# Reviewing a minibinder for a Methanomicrobiales protein adenylyltransferase

The target was a protein adenylyltransferase from Methanomicrobiales, possibly a single domain of it.

Target sequence: MMKIKDLPSEVRSNIIPHFQISSMWIFGSAIRDDYSEDSDIDLVVEFMPDARITLLTLASLQTDLERIFGRKVDLITRKAIDDFMNPIMRQEILSTMVRIYGS

The starting design was a helical minibinder of 90 residues: PLREAIEAADRVAKKYGLSIEDNAIDFAEAIERGEITLEEGREIAREFVGEQMADRPEDPRIFLEAMDALFELIERGEDMEEFFRRLRRQ

A model of the two together, with the target as the first chain:
């Protein structure tokens, strides 16, 4: 399981301000007892309200995080999850995700 | 027809915190600077909209239909900022 306090300093100091990230969470296998070192890291990100986010921004963020973590990263925005029509899937992610950045 | 498709795609994009105009401008600038090819831009758009809109299969289709048309304009050298200015003036 990834520890909240183990967020790499490059992420805190460079990535988060560069991409105007306000919050980050992990979910999925990375927080369960069945975690494998080969498992993808599932991340939820939320951006500052005035951030201009595009698909190219998301692709760049994912690439940078994969370089830093050394693992595949699956990235989804908080706003995308909030818009899920499937309430069971939405509730599962929101109720199990663990904040790793922000307050 | 293109105007209507763009408006529909923008309504879909807004649900996810995205803008069709901002995406078109960013891709156009990256392609012009040689940071990505047109084909790489199309692939990035397909991959990442699929990830963000996975719960609703119609949403990526609506968004990508408009983006595909905009990529054709970019390939022909259209200025995306000017294109959207003209579109708003109707």
């Amino acid at each position: 399981m990834m520890k909240i306090k183990d967020l790499p300093s490059e992420v805190r100091s460079n990535i988060i301000p560069h991409f105007q990230i306000s919050s980050m969470w992990i979910f999925g296998s990375a927080i369960r007892d069945d975690y494998s070192e080969d498992s993808d890291i599932d991340l939820v990100v939320e951006f500052m309200p005035d951030a201009r986010i595009t698909l190219l921004t998301l692709a760049s963020l994912q690439t940078d995080l994969e370089r830093i973590f050394g693992r595949k990263v699956d990235l989804i925005t908080r706003k995308a999850i909030d818009d899920f029509m499937n309430p069971i899937m939405r509730q599962e992610i929101l109720s199990t995700m663990v904040r790793i950045y922000g307050s | 027809p293109l105007r209507e498709a763009i408006e529909a795609a923008d309504r879909v994009a807004k649900k996810y915190g995205l803008s069709i105009e901002d995406n078109a401008i960013d891709f156009a600038e990256a392609i012009e600077r040689g940071e990505i090819t047109l084909e790489e831009g199309r692939e990035i758009a397909r991959e990442f909209v699929g990830e963000q809109m996975a719960d609703r299969p119609e949403d990526p289709r609506i968004f990508l239909e408009a983006m595909d048309a905009l990529f054709e304009l970019i390939e022909r050298g259209e200025d995306m900022e000017e294109f959207f200015r003209r579109l708003r003036r109707q």

The target's site centred on a helix bearing L55, L56, L58, A59 and Q62, preceded by the R52–T54 loop. Beside it ran the D74–T77 strand, leading to A80, D83, F84 and M85. Every structure and binding effect described here was predicted by computation, not measured.

## Binder helices 1 and 2

The first mutant combined K14V and K15Y in helix 1. Both lysines had grazed target K79, and K15 also target D83. The variant was predicted to bind less tightly than the starting design. Y15 lay against target F84, while V14 found no lasting partner. The new aromatic contact apparently did not make up for replacing the lysines.

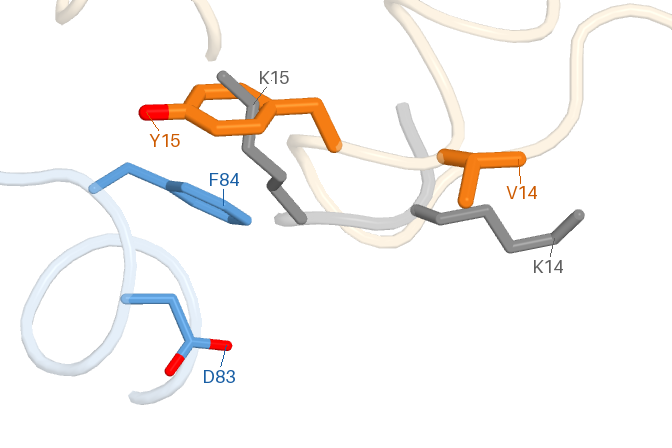
K15Y and K14V near target D83 and F84, with old side chains gray, new ones orange and target residues blue. In every panel, a dashed line is a polar contact in that particular model; some don't hold up in repeat predictions, and the text doesn't count them.

D22S and N23Q changed helix 2, where D22 had formed a salt bridge with target R52, and N23 had rested on target T54 and hydrogen-bonded to the target's L55 backbone. Under these substitutions, predicted affinity fell sharply. The mutant could not be placed reliably on the target. Serine lacks the charge and glutamine may have overreached the backbone, but neither explanation was isolated.

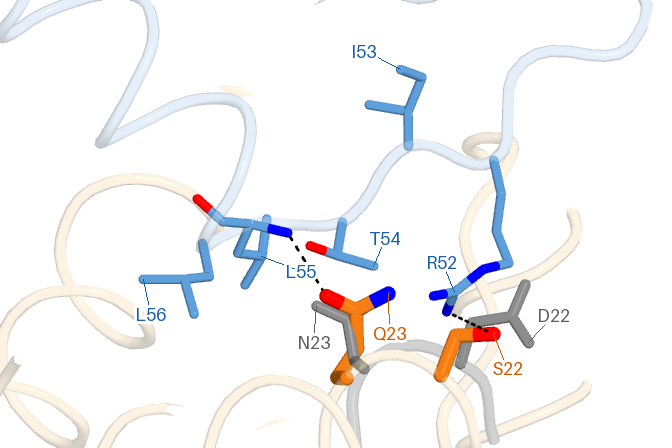
N23Q and D22S beside target R52 through L56.

## The target's leucine patch, strand and F84 loop

L18W and Q52L came next. Binder L18 had covered target I53 and T54. Binder Q52 had lain against target L58, hydrogen-bonding to the target's L75 and T77 backbone and to the T77 side chain. The prediction was a much worse binder. W18 only brushed target F84, and L52 met target L55. A leucine side chain cannot hydrogen-bond to a strand, which probably contributed, as may tryptophan's bulk.

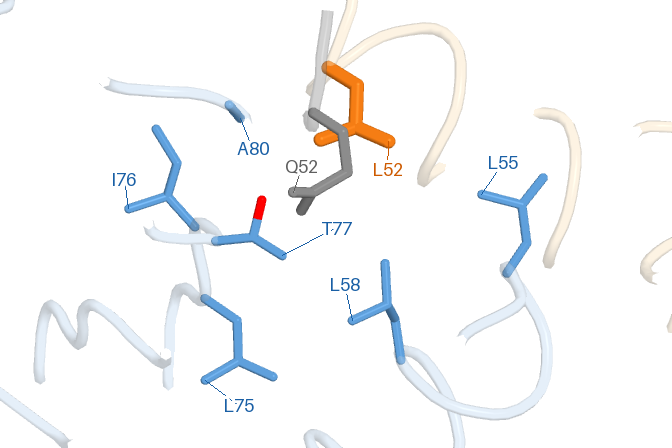
Q52L with target L55, L58, L75, I76, T77 and A80.

K14W was paired with D55I, in the loop after helix 3. Binder K14 had skimmed target K79, while binder D55 had touched target M85 and hydrogen-bonded to the target's N86 backbone. The computed consequence for complex formation was a large loss. W14 stayed peripheral. Binder I55 contacted target F84 and M85 without the backbone bond, and binder Q52 lost a bond to target T77, suggesting that added hydrophobic surface had come at the expense of polar fit.

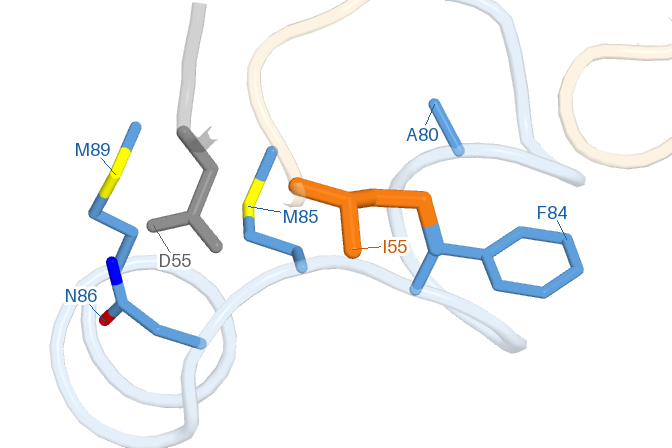
D55I with target A80, F84, M85, N86 and M89.

F27H and V49I altered helices 2 and 3. F27 had spanned target L55 and L56, and V49 had just reached target L55. This variant was expected to bind far less tightly than the best design so far. I49 settled against target L55, but both H27 and binder F48 lost that leucine. The smaller, more polar histidine was probably a poor cover for the patch.

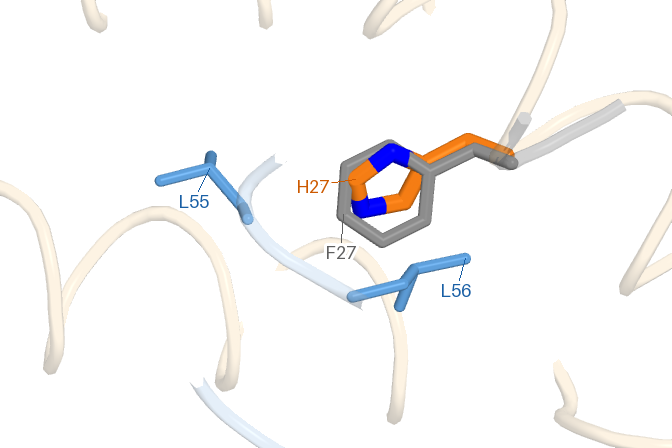
F27H beside target L55 and L56.

F27Y replaced the same leucine-facing ring, together with E51Q in helix 3, where the glutamate had lightly touched target Q62, L75 and I76. Modelled affinity dropped steeply. Y27 kept target L56 but lost target L55, and Q51 made only glancing contacts. Even an added hydroxyl may have been unwelcome in this nonpolar spot, though E51Q could have shared the blame.

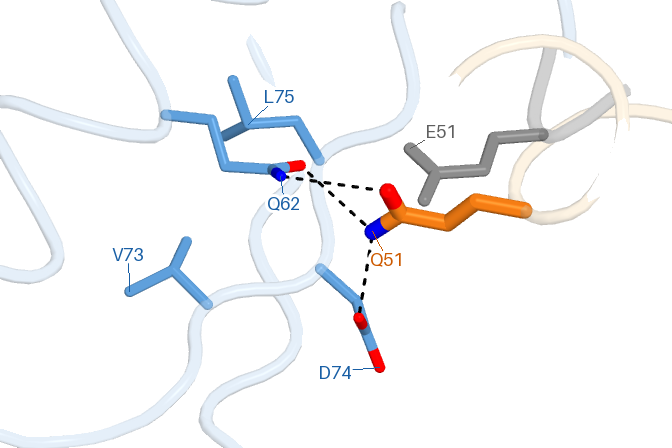
E51Q with target Q62, V73, D74 and L75.

D55Q and R56N changed adjacent binder loop residues. Both had contacted target M85, and the aspartate had also bonded to the target's N86 backbone. The result was a worse predicted binder. Q55 shifted onto target F84, and N56 made no persistent contact. Asparagine likely lacked arginine's reach.

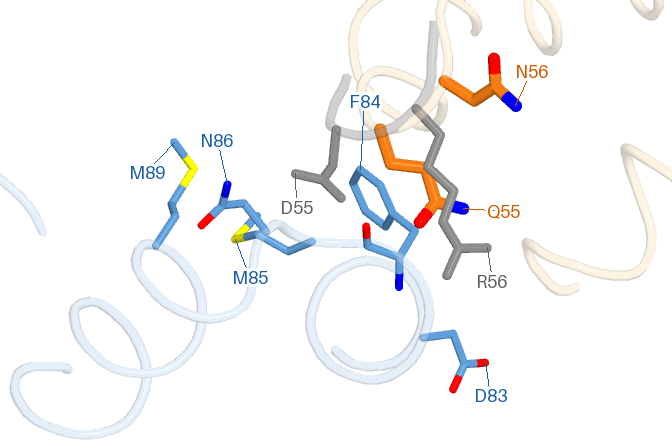
D55Q and R56N with target D83 through N86 and M89.

## Helix 3 and the borders of the leucine patch

F48Q and E51R both fell in helix 3. F48 had covered target L55, L58, A59 and Q62, while E51 had made only marginal contact. Complex formation showed a predicted gain, and this mutant became the best design so far. Q48 kept the nonpolar contacts and hydrogen-bonded to target Q62, while R51 formed a salt bridge with target D74. Binder V49 closed onto target L55, although binder Q52 lost a bond to target T77. Both substitutions plausibly suited the patch's polar border, and their contributions were not separated.

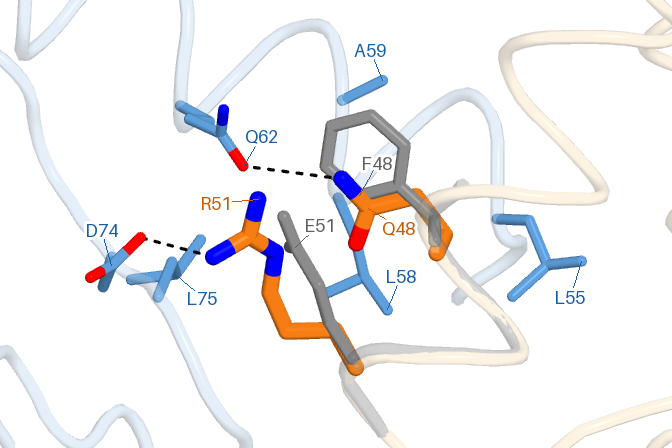
F48Q and E51R with target L55, L58, A59, Q62, D74 and L75.

K15Q and L18T were tried on that new background. K15 had grazed target K79 and D83, and L18 had rested on target I53, T54 and L55. The variant was expected to bind about as well as the best design so far, and was not kept. Q15 remained peripheral, while T18 hydrogen-bonded to the target's I53 backbone, perhaps offsetting the lost packing.

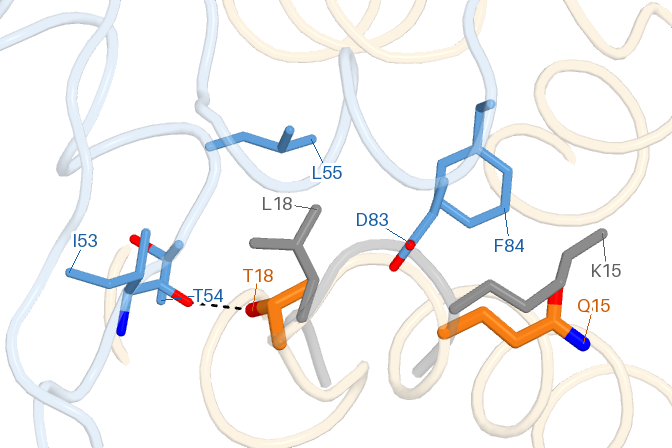
L18T and K15Q with target I53, T54, L55, D83 and F84.

D22S and F27L replaced the binder's partners for target R52 and for target L55 and L56, respectively. Computed affinity went down sharply. S22 and L27 made only faint contacts, and binder Y16 and L18 lost their hold on target A80 and I53. Losing either the charge or the broad ring could explain the result.

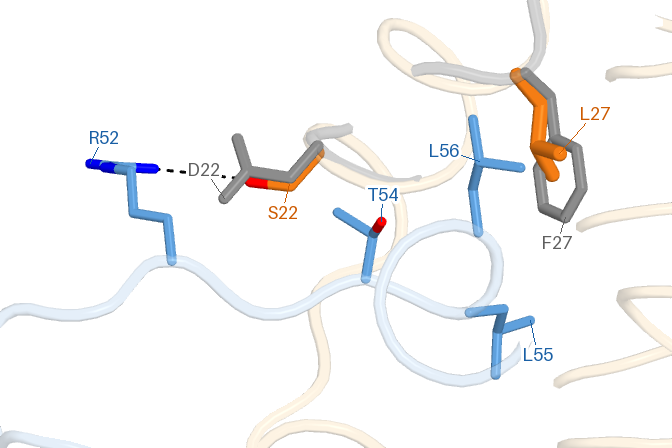
D22S and F27L with target R52, T54, L55 and L56.

Q48E came with D55T. Binder Q48 had lain on the leucine patch and bonded to target Q62, while binder D55 had touched target F84 and M85 and bonded to the target's M85 and N86 backbone. The model indicated a much worse binder. E48 kept the packing without the hydrogen bond, T55 made only slight contact, and binder Q52 lost part of its hold on the strand. A carboxylate against leucines was probably costly, as the loosened loop may have been.

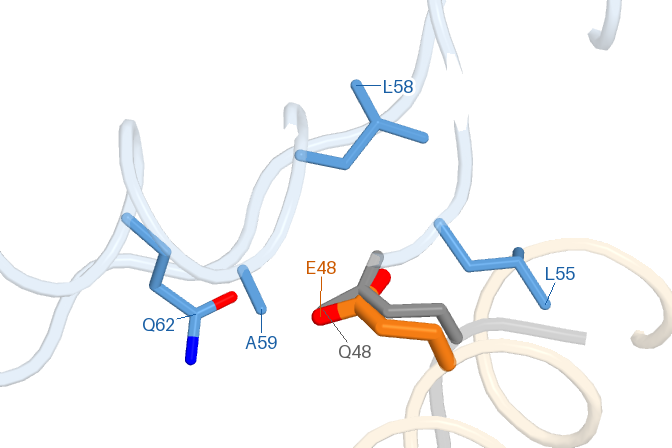
Q48E with target L55, L58, A59 and Q62.

## Around target D83 and the flanks of the site

D55Q was then paired with D59Q in helix 4. Binder D55 had held the target's F84–N86 loop, whereas binder D59 had no regular partner. The predicted effect on complex formation was a gain, making this the best design so far. Q55 lay on target F84 without the backbone bonds, and Q59 brushed target D83. Binder Y16 gained packing and a hydrogen bond with that aspartate, and binder R51 reached target L75. Removing negative charge near target D83 may have helped. The earlier decline with D55Q could have reflected R56N or the different background.

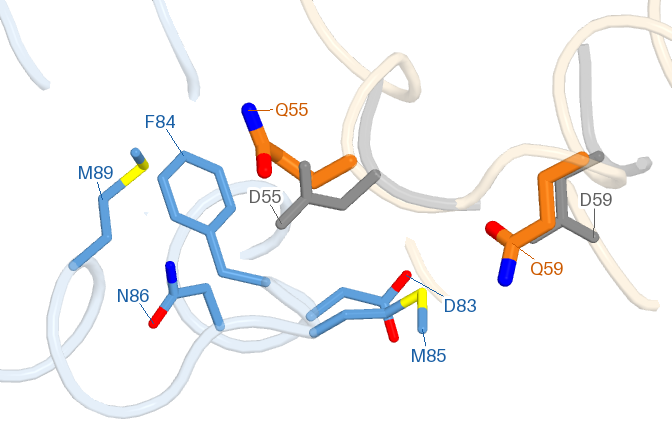
D55Q and D59Q with target D83 through N86 and M89.

L18Y and D26A changed the binder's contacts with the target's R52–T54 loop. L18 had covered I53 and T54 there, and D26 had hydrogen-bonded to T54. The variant was predicted to bind less tightly than the best design so far. Y18 made only light contacts, A26 touched target T54 without bonding, and binder Y16 and R56 lost hydrogen bonds to target D83. As with tryptophan, a large ring at binder position 18 may have disturbed the seating.

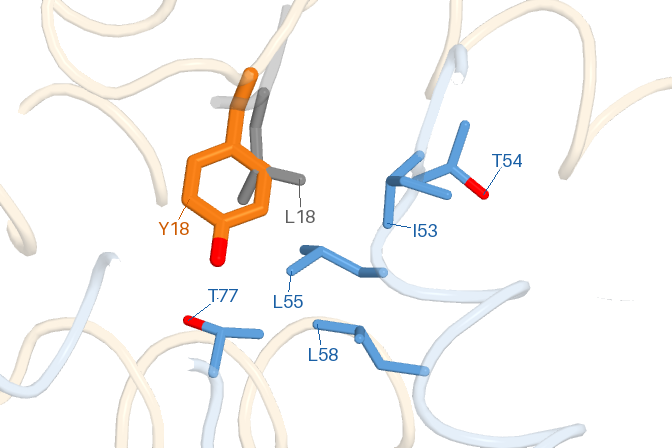
L18Y with target I53, T54, L55, L58 and T77.

E43R changed a helix 3 residue with no consistent target contact, and Q55D reverted the loop residue lying on target F84. Predicted affinity held roughly steady, and neither substitution was kept. R43 found no partner, while binder D55 retained target F84 and regained the backbone bonds. Either residue thus seemed acceptable at binder position 55, hinting that D59Q had mattered in the earlier gain.

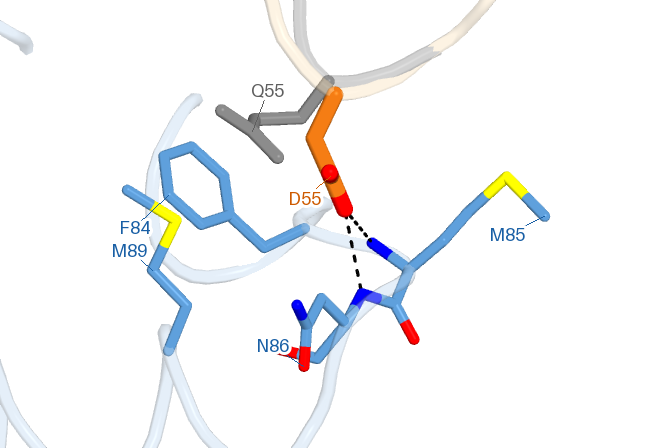
Q55D with target F84, M85, N86 and M89.

Y16E and Q48A replaced the helix 1 tyrosine facing target A80 and D83 and the glutamine spanning target L55, L58, A59 and Q62. The prediction was a far worse binder. E16 moved to target F84, A48 reached only target L55, and binder L18 came away from target I53 and T54. Alanine was probably too short, and glutamate may have been repelled by target D83.

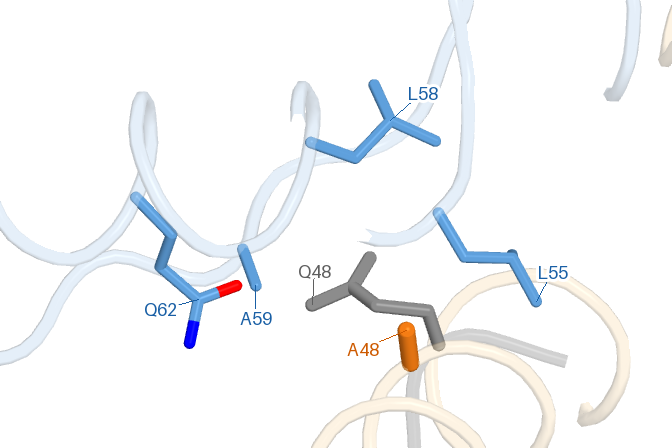
Q48A with target L55, L58, A59 and Q62.

R51Y and R56K replaced two binder arginines. R51 had engaged target Q62, D74 and L75, while R56 had contacted target M85 and held target D83 by a salt bridge and a backbone hydrogen bond. The computed consequence for complex formation was a loss. Y51 kept only the bond to target Q62, and K56 just grazed target F84. Both salt bridges disappeared, which probably explained the decline, and lysine's charge alone did not preserve arginine's contacts.

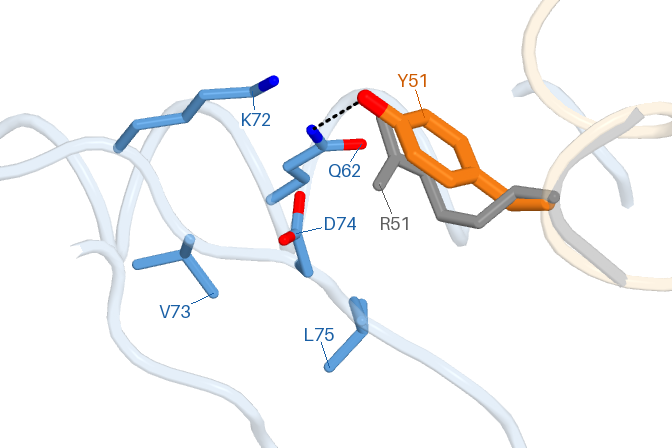
R51Y with target Q62 and K72 through L75.

## The resulting design and the target's preferences

The best design overall carried F48Q, E51R, D55Q and D59Q. It had a confidently modelled interface and was predicted to bind far better than the start.

Final sequence: PLREAIEAADRVAKKYGLSIEDNAIDFAEAIERGEITLEEGREIAREQVGRQMAQRPEQPRIFLEAMDALFELIERGEDMEEFFRRLRRQ

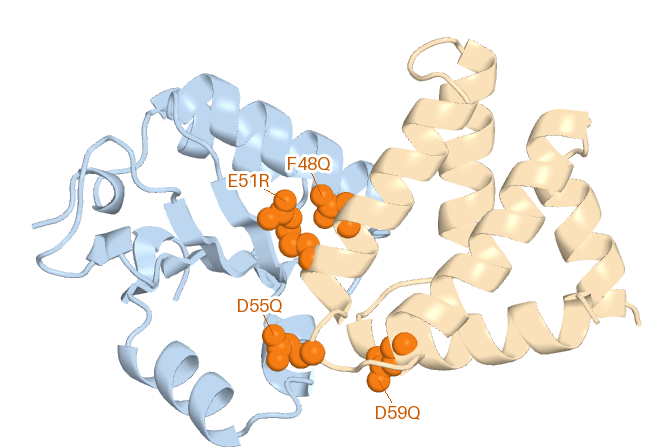
The whole final complex, with the target pale blue, the binder pale orange and side chains differing from the start as orange spheres.

Because substitutions came in pairs, preferences at single positions remained inferences. The predictions favored nonpolar cover for target L55 and L56, supplied by binder F27, I44, V49 and F63. Every mutant replacing F27 fared much worse. At binder position 48, they favored glutamine, which could lie along the patch and bond to target Q62, over glutamate or alanine.

Around that core, they favored specific polar partners: binder D22 for target R52, N23 for the target's L55 backbone, D26 for target T54, Q52 for the target's L75–T77 strand, R51 for target D74, and Y16 and R56 for target D83. Binder position 18 appeared to accept leucine or threonine, and position 55 glutamine or aspartate, with neutral glutamine favored at 59.

The predictions argued against large aromatics at binder position 18, isoleucine or threonine at 55, acidic residues facing the leucine patch or target D83, and trading salt bridges or strand hydrogen bonds for hydrophobic bulk.